Scientist: Which surface of the target does the binder cover? The target is a putative Se/S carrier protein-like domain-containing protein from Clostridia, possibly just one domain of it.

The target's sequence is: MTILAVFRSRAQCMDYAGRLYKYGVAAQTVSAPKEAHIGCGLCVRFDSAAFVRAQAVLRLGRYSAFKGFYKMEYRNGRPVVAPYSAVYGG

The starting nanobody is: QVQLVESGGGLVQAGGSLRLSCAASGNISGIPVMGWYRQTPGSQRELVATILDFRGSSAGNTNYVDSVKGRFTISGDNAKNTVYLQMSSLKPEDTAVYYCNLMVLAKRPREAYNYWGQGTQVTVSS

Predicted starting complex, target first:
């Protein structure tokens, strides 16, 4: 499952991606999908297996422009995006 | 120096339950990510569950591999520096050596560190 970390600041998005890389999270900066109505800008994309480490990295910096984590799926070749948080207890 | 001590493994029938414990000793100066991994002979270690810190779990602080969601629960006890894995509805495919892992993130990545426990065997019979 693909996770997006969304920021209102390109500089913060790129800084976050760089820190994720330094902590061994395979992550990419990508344009936000139009179907998600997140607006123009960069997101950081990574696999859900890295979600807890990605949250730890978020705490290392001060990311005032961070908007949230989102999950992305493809249905009929089109992206579907929704807010994401880990389910408590499984 | 940090040491990890695992306990709670053993033999259990399918449908049964076990609780694994991982106690961390020593000073932790950073952001801890604790987790449980498992490994069968001839395979790489597989992530099972992770938790952001030693506190009790919350929706944003835990993650699970899909095969254990709804059956396993990771939690922490701040006072004891201990993380637990409550395993329920156990299946024969859950048979593996379970390893506790502690990764501590720091502002300077070279100050980060990664520790593994010795492993504890879990065997689920049909």
């Amino acid at each position: 499952m693909t996770i997006l970390a969304v920021f209102r600041s390109r500089a913060q998005c790129m800084d976050y991606a760089g820190r994720l890389y330094k902590y061994g999270v395979a992550a990419q900066t990508v344009s936000a999908p139009k179907e998600a109505h997140i607006g123009c800008g960069l997101c950081v994309r990574f696999d859900s297996a890295a979600f807890v480490r990605a949250q730890a990295v978020l705490r290392l910096g001060r990311y005032s422009a961070f908007k949230g984590f989102y999950k992305m799926e493809y249905r009929n070749g089109r992206p579907v995006v929704a807010p994401y948080s880990a389910v408590y207890g499984g | 120096q940090v040491q990890l001590v695992e306990s709670g493994g053993g033999l259990v029938q399918a449908g049964g339950s076990l609780r694994l414990s991982c106690a961390a000793s020593g000073n932790i100066s950073g952001i801890p990510v604790m987790g449980w991994y498992r490994q069968t002979p001839g395979s790489q270690r597989e992530l099972v569950a992770t938790i952001l810190d030693f506190r009790g779990s919350s929706a944003g602080n835990t993650n699970y591999v899909d095969s254990v969601k709804g059956r396993f629960t990771i939690s922490g006890d701040n006072a004891k520096n201990t993380v637990y894995l409550q395993m329920s509805s156990l299946k024969p495919e859950d048979t593996a050596v379970y390893y506790c892992n502690l990764m501590v993130l720091a502002k300077r990545p070279r100050e980060a560190y990664n520790y593994w426990g010795q492993g504890t065997q879990v065997t689920v019979s049909s």

Colleague: It covers a mostly helical patch, with nonpolar Val52, Ala56, Val57 and Leu60, charged Arg53 and Arg59, and Tyr23 from another helical stretch. Numbering is sequential along each chain, without an antibody scheme. Every structure and binding effect here is a computed prediction, not a measurement. Each trial mutates the parent, meaning the best binder so far.

Scientist: What does Ile31Thr do in CDR1?

Colleague: Predicted affinity decreases. Isoleucine rests against the target's Ala56, Arg59 and Leu60, whereas the threonine variant cannot be placed reliably. A shorter, more polar side chain probably covers that largely greasy surface less well.

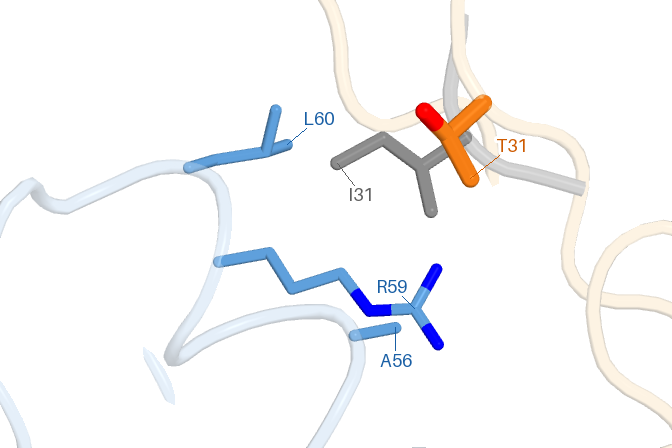
Ile31Thr beside target Ala56, Arg59 and Leu60, with the old side chain gray, the new one orange and target residues blue. These views use one predicted model apiece and draw its polar contacts as dashes; a bond that most other predictions lack is treated as absent in the text.

Scientist: And Ala106Trp, in CDR3?

Colleague: Predicted binding is about the same, so alanine stays. Both residues hydrogen-bond to the target's Tyr23 through the backbone, which may explain why the large ring adds nothing.

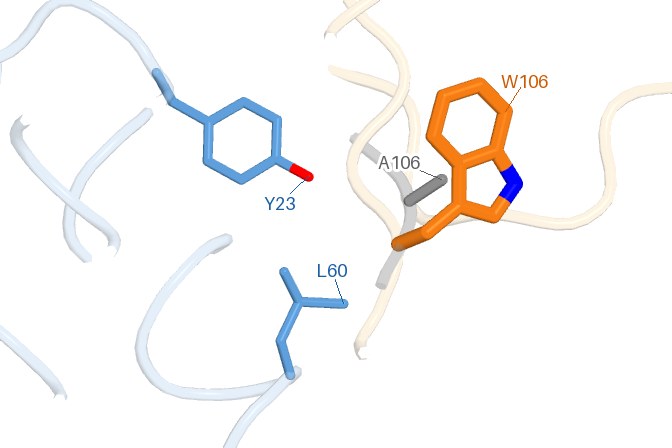
Ala106Trp with target Tyr23 and Leu60.

Scientist: How does Val33Phe fare in CDR1?

Colleague: It performs much like the parent in silico and is not kept. Phenylalanine retains valine's contact with target Val52, reaches Ala56 and adds a backbone hydrogen bond with Arg53. The pose shifts, bringing the binder's Tyr37 and Leu47 into new contacts but costing its Ile31 all three partners. The gains and losses seem to cancel.

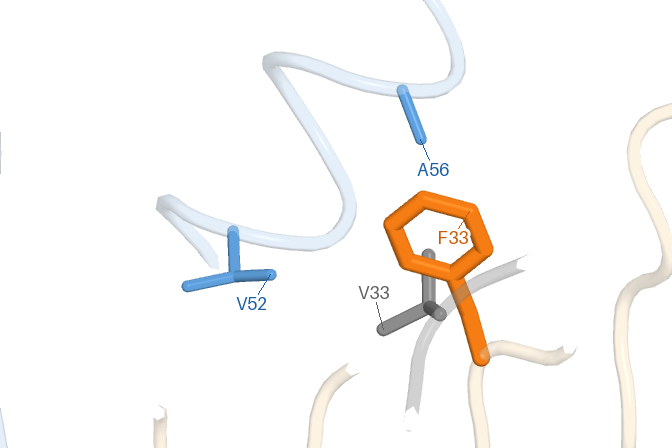
Val33Phe with target Val52 and Ala56.

Scientist: What about Ala59Tyr, in the binder's CDR2?

Colleague: The modelled interaction is essentially unchanged, and the parent stands. Alanine only grazes target Val87 and Tyr88, while tyrosine lies against Ser85. The binder's Arg55 also comes near the target's Arg59, and repulsion between them could offset any gain.

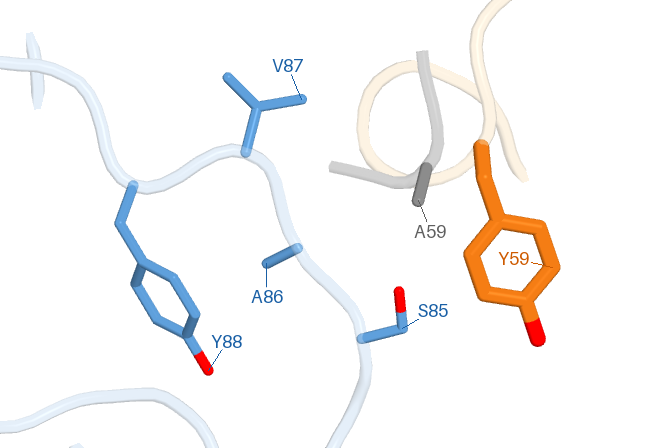
Ala59Tyr with target Ser85, Ala86, Val87 and Tyr88.

Scientist: And Ala59Trp at the same position?

Colleague: That underperforms in silico. Alanine's light touch gives way to a complex with no dependable pose, so contacts cannot explain the result. Perhaps this edge of the site accommodates one ring but not tryptophan's fused pair.

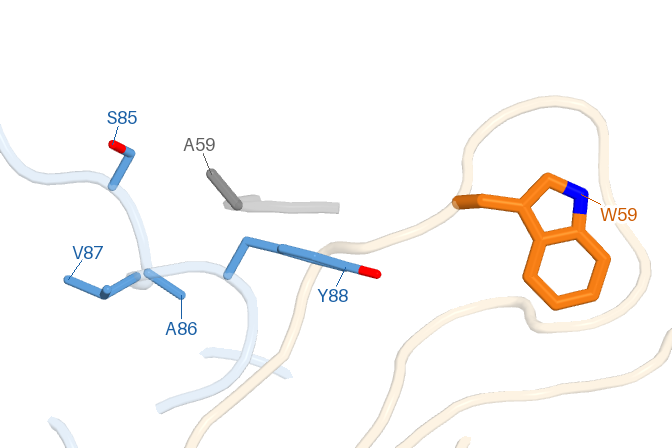
Ala59Trp laid onto the parent's pose, with target Ser85, Ala86, Val87 and Tyr88.

Scientist: What happens with Met103Trp in CDR3?

Colleague: Predicted affinity increases, and this becomes the parent. Methionine contacts target Arg53, while tryptophan spans both Arg53 and Val25. A broad aromatic face suits an arginine and can cover nonpolar surface too, which plausibly accounts for the gain. The binder's Val33 and Asn101 also engage Arg53, and its Asn63 hydrogen-bonds to target Tyr84, although its Ala106 loses the bond to Tyr23.

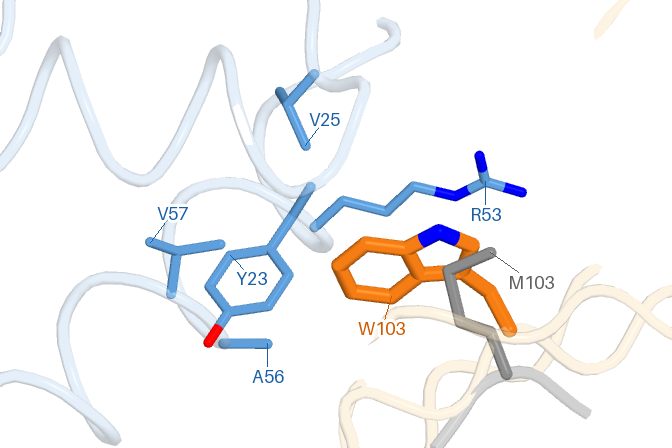
Met103Trp with target Tyr23, Val25, Arg53, Ala56 and Val57.

Scientist: What does Lys107Arg do in that loop?

Colleague: It is predicted to diminish binding, despite preserving the charge. Lysine leans on target Leu60, but arginine merely brushes Arg19, Tyr23 and Leu60. The binder's Ala106 regains its hydrogen bond, yet its Leu52 and Arg110 lose packing against target Arg59 and Tyr23, respectively. Lysine's slimmer chain may simply fit better.

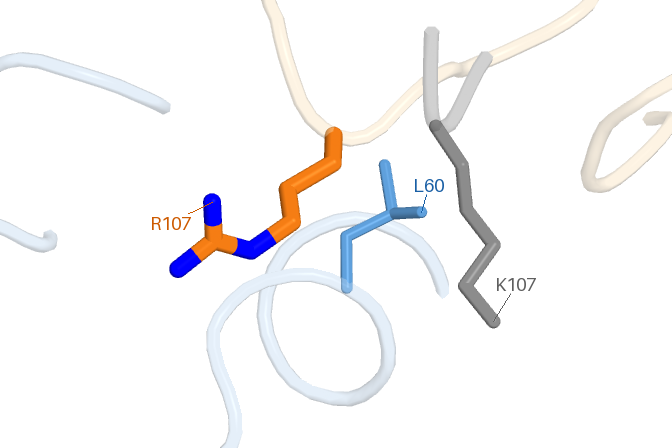
Lys107Arg with target Leu60, the old binder laid onto the new pose.

Scientist: How does Trp103Ile compare with the parent?

Colleague: The modelled interaction gets much weaker. Tryptophan bridges target Val25 and Arg53, and with isoleucine no convincing arrangement emerges. Being hydrophobic is apparently not enough here, since a short, branched side chain lacks the ring's reach and flat face.

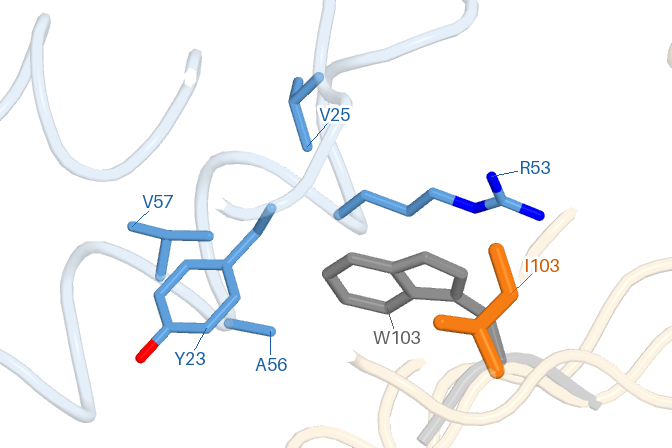
Trp103Ile laid onto the parent's pose, with target Tyr23, Val25, Arg53, Ala56 and Val57.

Scientist: And Asn101Trp, also in CDR3?

Colleague: Predicted affinity holds about level, so asparagine remains. Its hydrogen bond to target Arg53 is exchanged for tryptophan's packing against the same residue. These two neutral side chains seem to serve the arginine about equally well.

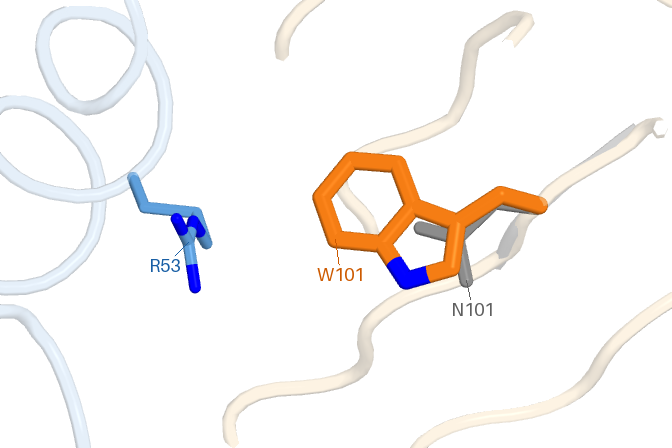
Asn101Trp with target Arg53.

Scientist: What comes of Ile31Val?

Colleague: The modelled interaction gets weaker. Isoleucine touches target Ala56, Arg59 and Leu60, but valine, one carbon shorter, keeps only Leu60. Together with the threonine result, that suggests length matters here even when the side chain stays nonpolar.

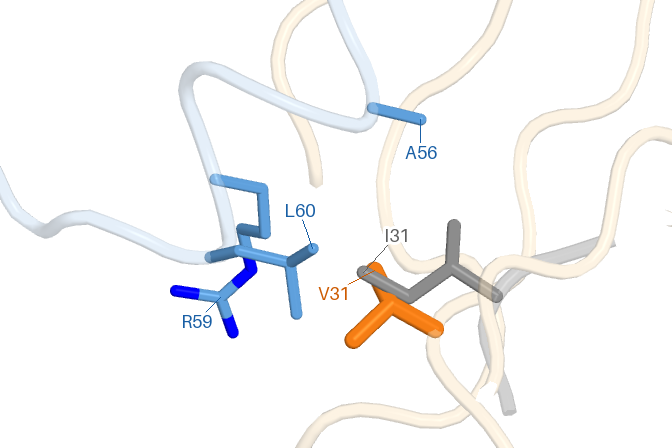
Ile31Val with target Ala56, Arg59 and Leu60.

Scientist: What about Trp103Leu?

Colleague: Predicted affinity decreases. Leucine keeps target Arg53 but touches Val52 instead of Val25, and the pose shifts. The binder's Asn63 trades its bond to target Ser48 for contacts with Gln55 and Ala86. The binder's Ala106 recovers its hydrogen bond, while its Val33 and Leu47 each lose a contact. The rearrangement apparently cannot make up for the missing ring.

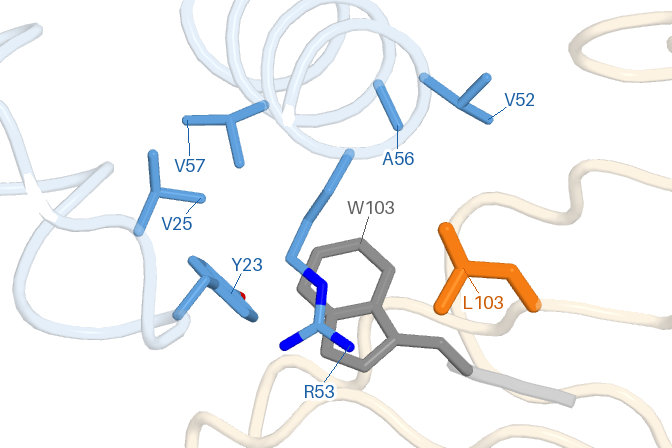
Trp103Leu with target Tyr23, Val25, Val52, Arg53, Ala56 and Val57.

Scientist: How does Leu105Val do in CDR3?

Colleague: It outperforms the parent in silico and is carried forward. Leucine contacts target Tyr23, Ala56, Val57 and Leu60, and valine keeps all but Val57. The binder's Trp103 now reaches Tyr23 and its Ala106 bonds to Tyr23 again, though its Asn63 lets go of target Tyr84. A more compact side chain may let the surrounding loop settle closer.

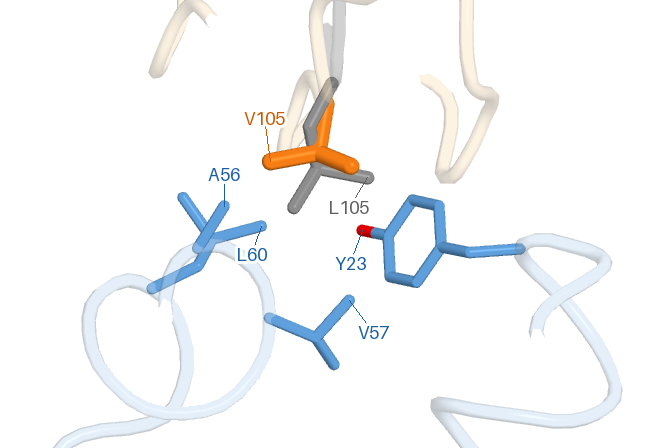
Leu105Val with target Tyr23, Ala56, Val57 and Leu60.

Scientist: And Val105Met?

Colleague: Predicted affinity decreases sharply. Methionine keeps valine's partners and regains target Val57. The binder's Asn63 gains contacts too, while its Lys107 leaves target Leu60 and forms a backbone hydrogen bond with Tyr23. Those changes do not explain so large a drop, but a long, flexible chain may suit this spot poorly.

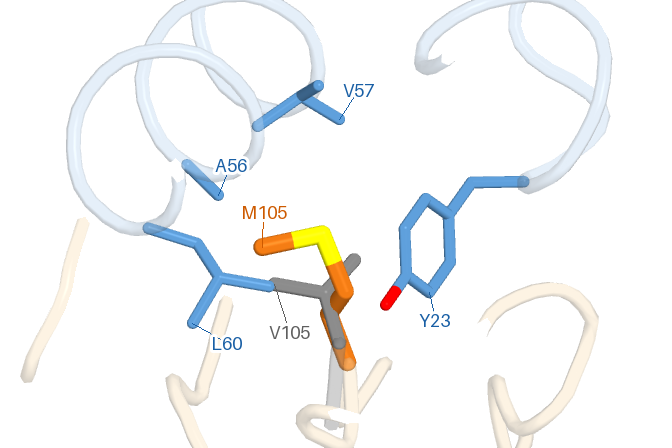
Val105Met with target Tyr23, Ala56, Val57 and Leu60.

Scientist: What is the effect of Asn101Asp?

Colleague: It underperforms by a wide margin in silico. Asparagine hydrogen-bonds to target Arg53, whereas aspartate makes no lasting contact and the binder adopts a different pose. A salt bridge might be expected, but none appears. Since neutral tryptophan is tolerated, the cost of partly burying a charge could be responsible.

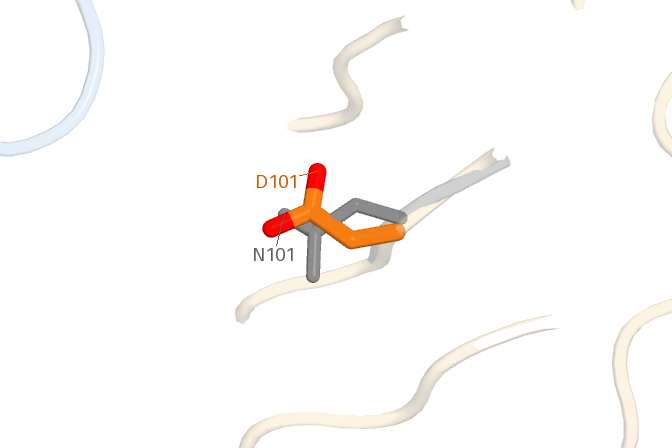
Asn101Asp with the old binder laid onto the new pose and no target residue near enough to draw.

Scientist: What does Pro109Ala do in CDR3?

Colleague: It is predicted to boost binding and gives a new parent. Proline has no consistent contact, while alanine makes a backbone hydrogen bond with target Lys22. The binder's Arg110 also no longer sits near the like-charged target Arg19. Removing proline's ring frees a backbone NH and loosens the loop, which may allow both changes.

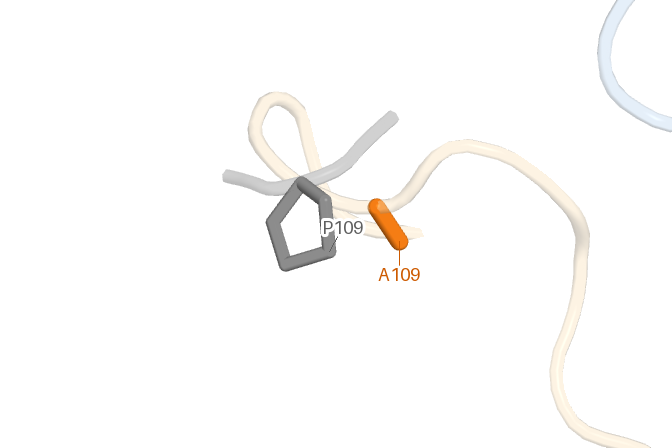
Pro109Ala, with no target residue near enough to draw.

Scientist: How about Ile51Trp in CDR2?

Colleague: The modelled interaction gets far weaker. Both side chains only skim target Val52. The binder's Leu52, Asn63 and Trp103 gain contacts, but its Ile31 loses target Ala56 and Leu60, and its Val33 loses Val52. Position 51 usually points into a nanobody's own fold, so the added bulk may displace neighbouring CDR1.

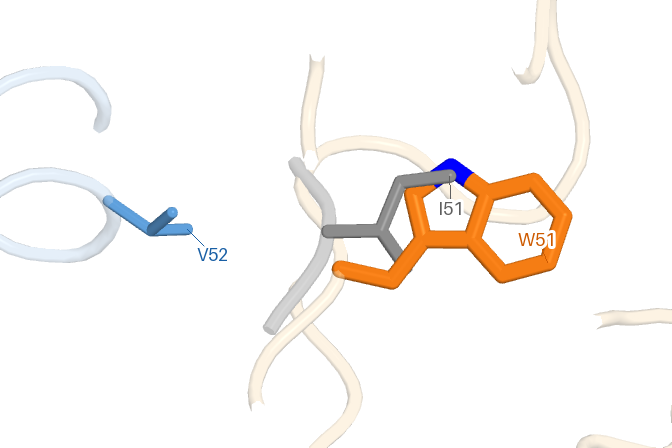
Ile51Trp with target Val52.

Scientist: And Trp103Asn?

Colleague: It is predicted to diminish binding greatly. In this parent, tryptophan covers target Tyr23, Val25 and Arg53, while the asparagine variant has no trustworthy pose. A small polar amide presumably cannot replace that broad surface.

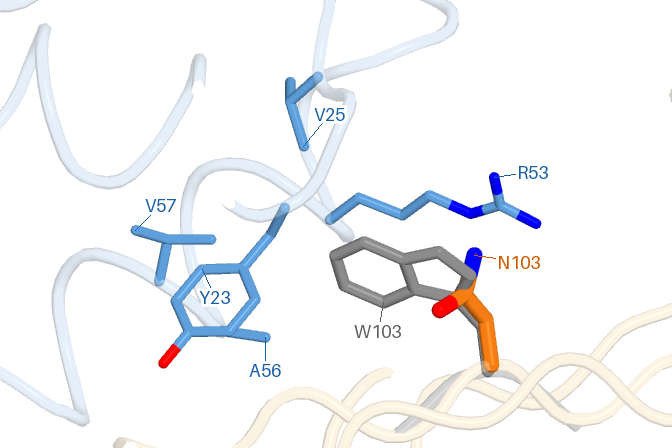
Trp103Asn laid onto the parent's pose, with target Tyr23, Val25, Arg53, Ala56 and Val57.

Scientist: Which design comes out best overall?

Colleague: The one combining Met103Trp, Leu105Val and Pro109Ala, all in CDR3. It far outperforms the starting nanobody in silico, though its predicted interface is only moderately confident.

Its sequence is: QVQLVESGGGLVQAGGSLRLSCAASGNISGIPVMGWYRQTPGSQRELVATILDFRGSSAGNTNYVDSVKGRFTISGDNAKNTVYLQMSSLKPEDTAVYYCNLWVVAKRAREAYNYWGQGTQVTVSS

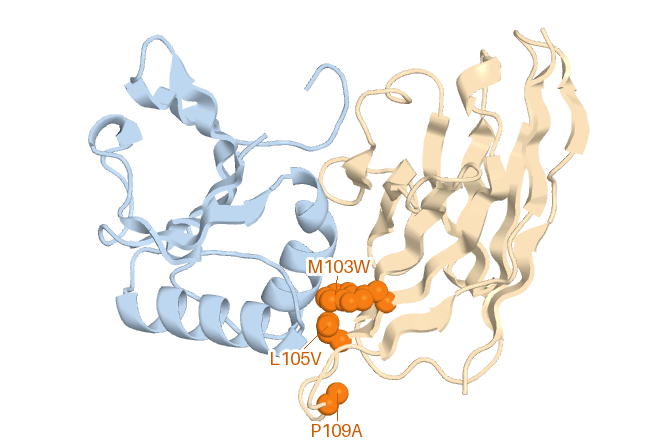
The whole final complex, with the target pale blue, the binder pale orange and side chains that differ from the start as orange spheres.

Scientist: So what does this target want from a binder?

Colleague: The predictions favor closely fitted nonpolar side chains on its helical face. At binder position 103, that means a broad aromatic tryptophan across target Tyr23, Val25 and Arg53. Position 105 does best with compact valine against target Tyr23, Ala56 and Leu60, while position 31 needs isoleucine's reach to target Ala56, Arg59 and Leu60.

Around that core, they favor a neutral partner for target Arg53 at binder position 101, lysine at 107 against target Leu60, and alanine at 109, whose backbone bonds to target Lys22. The binder's Asp53 forms a salt bridge with target Arg59 and its Asn63 bonds to the backbone of target Ser48, although no trial tests either directly.

Larger rings bring no predicted gain at binder positions 33, 59, 101 or 106. The changes to avoid are smaller residues at 31 or 103, longer ones at 105, aspartate at 101, arginine at 107, and tryptophan at 51 or 59.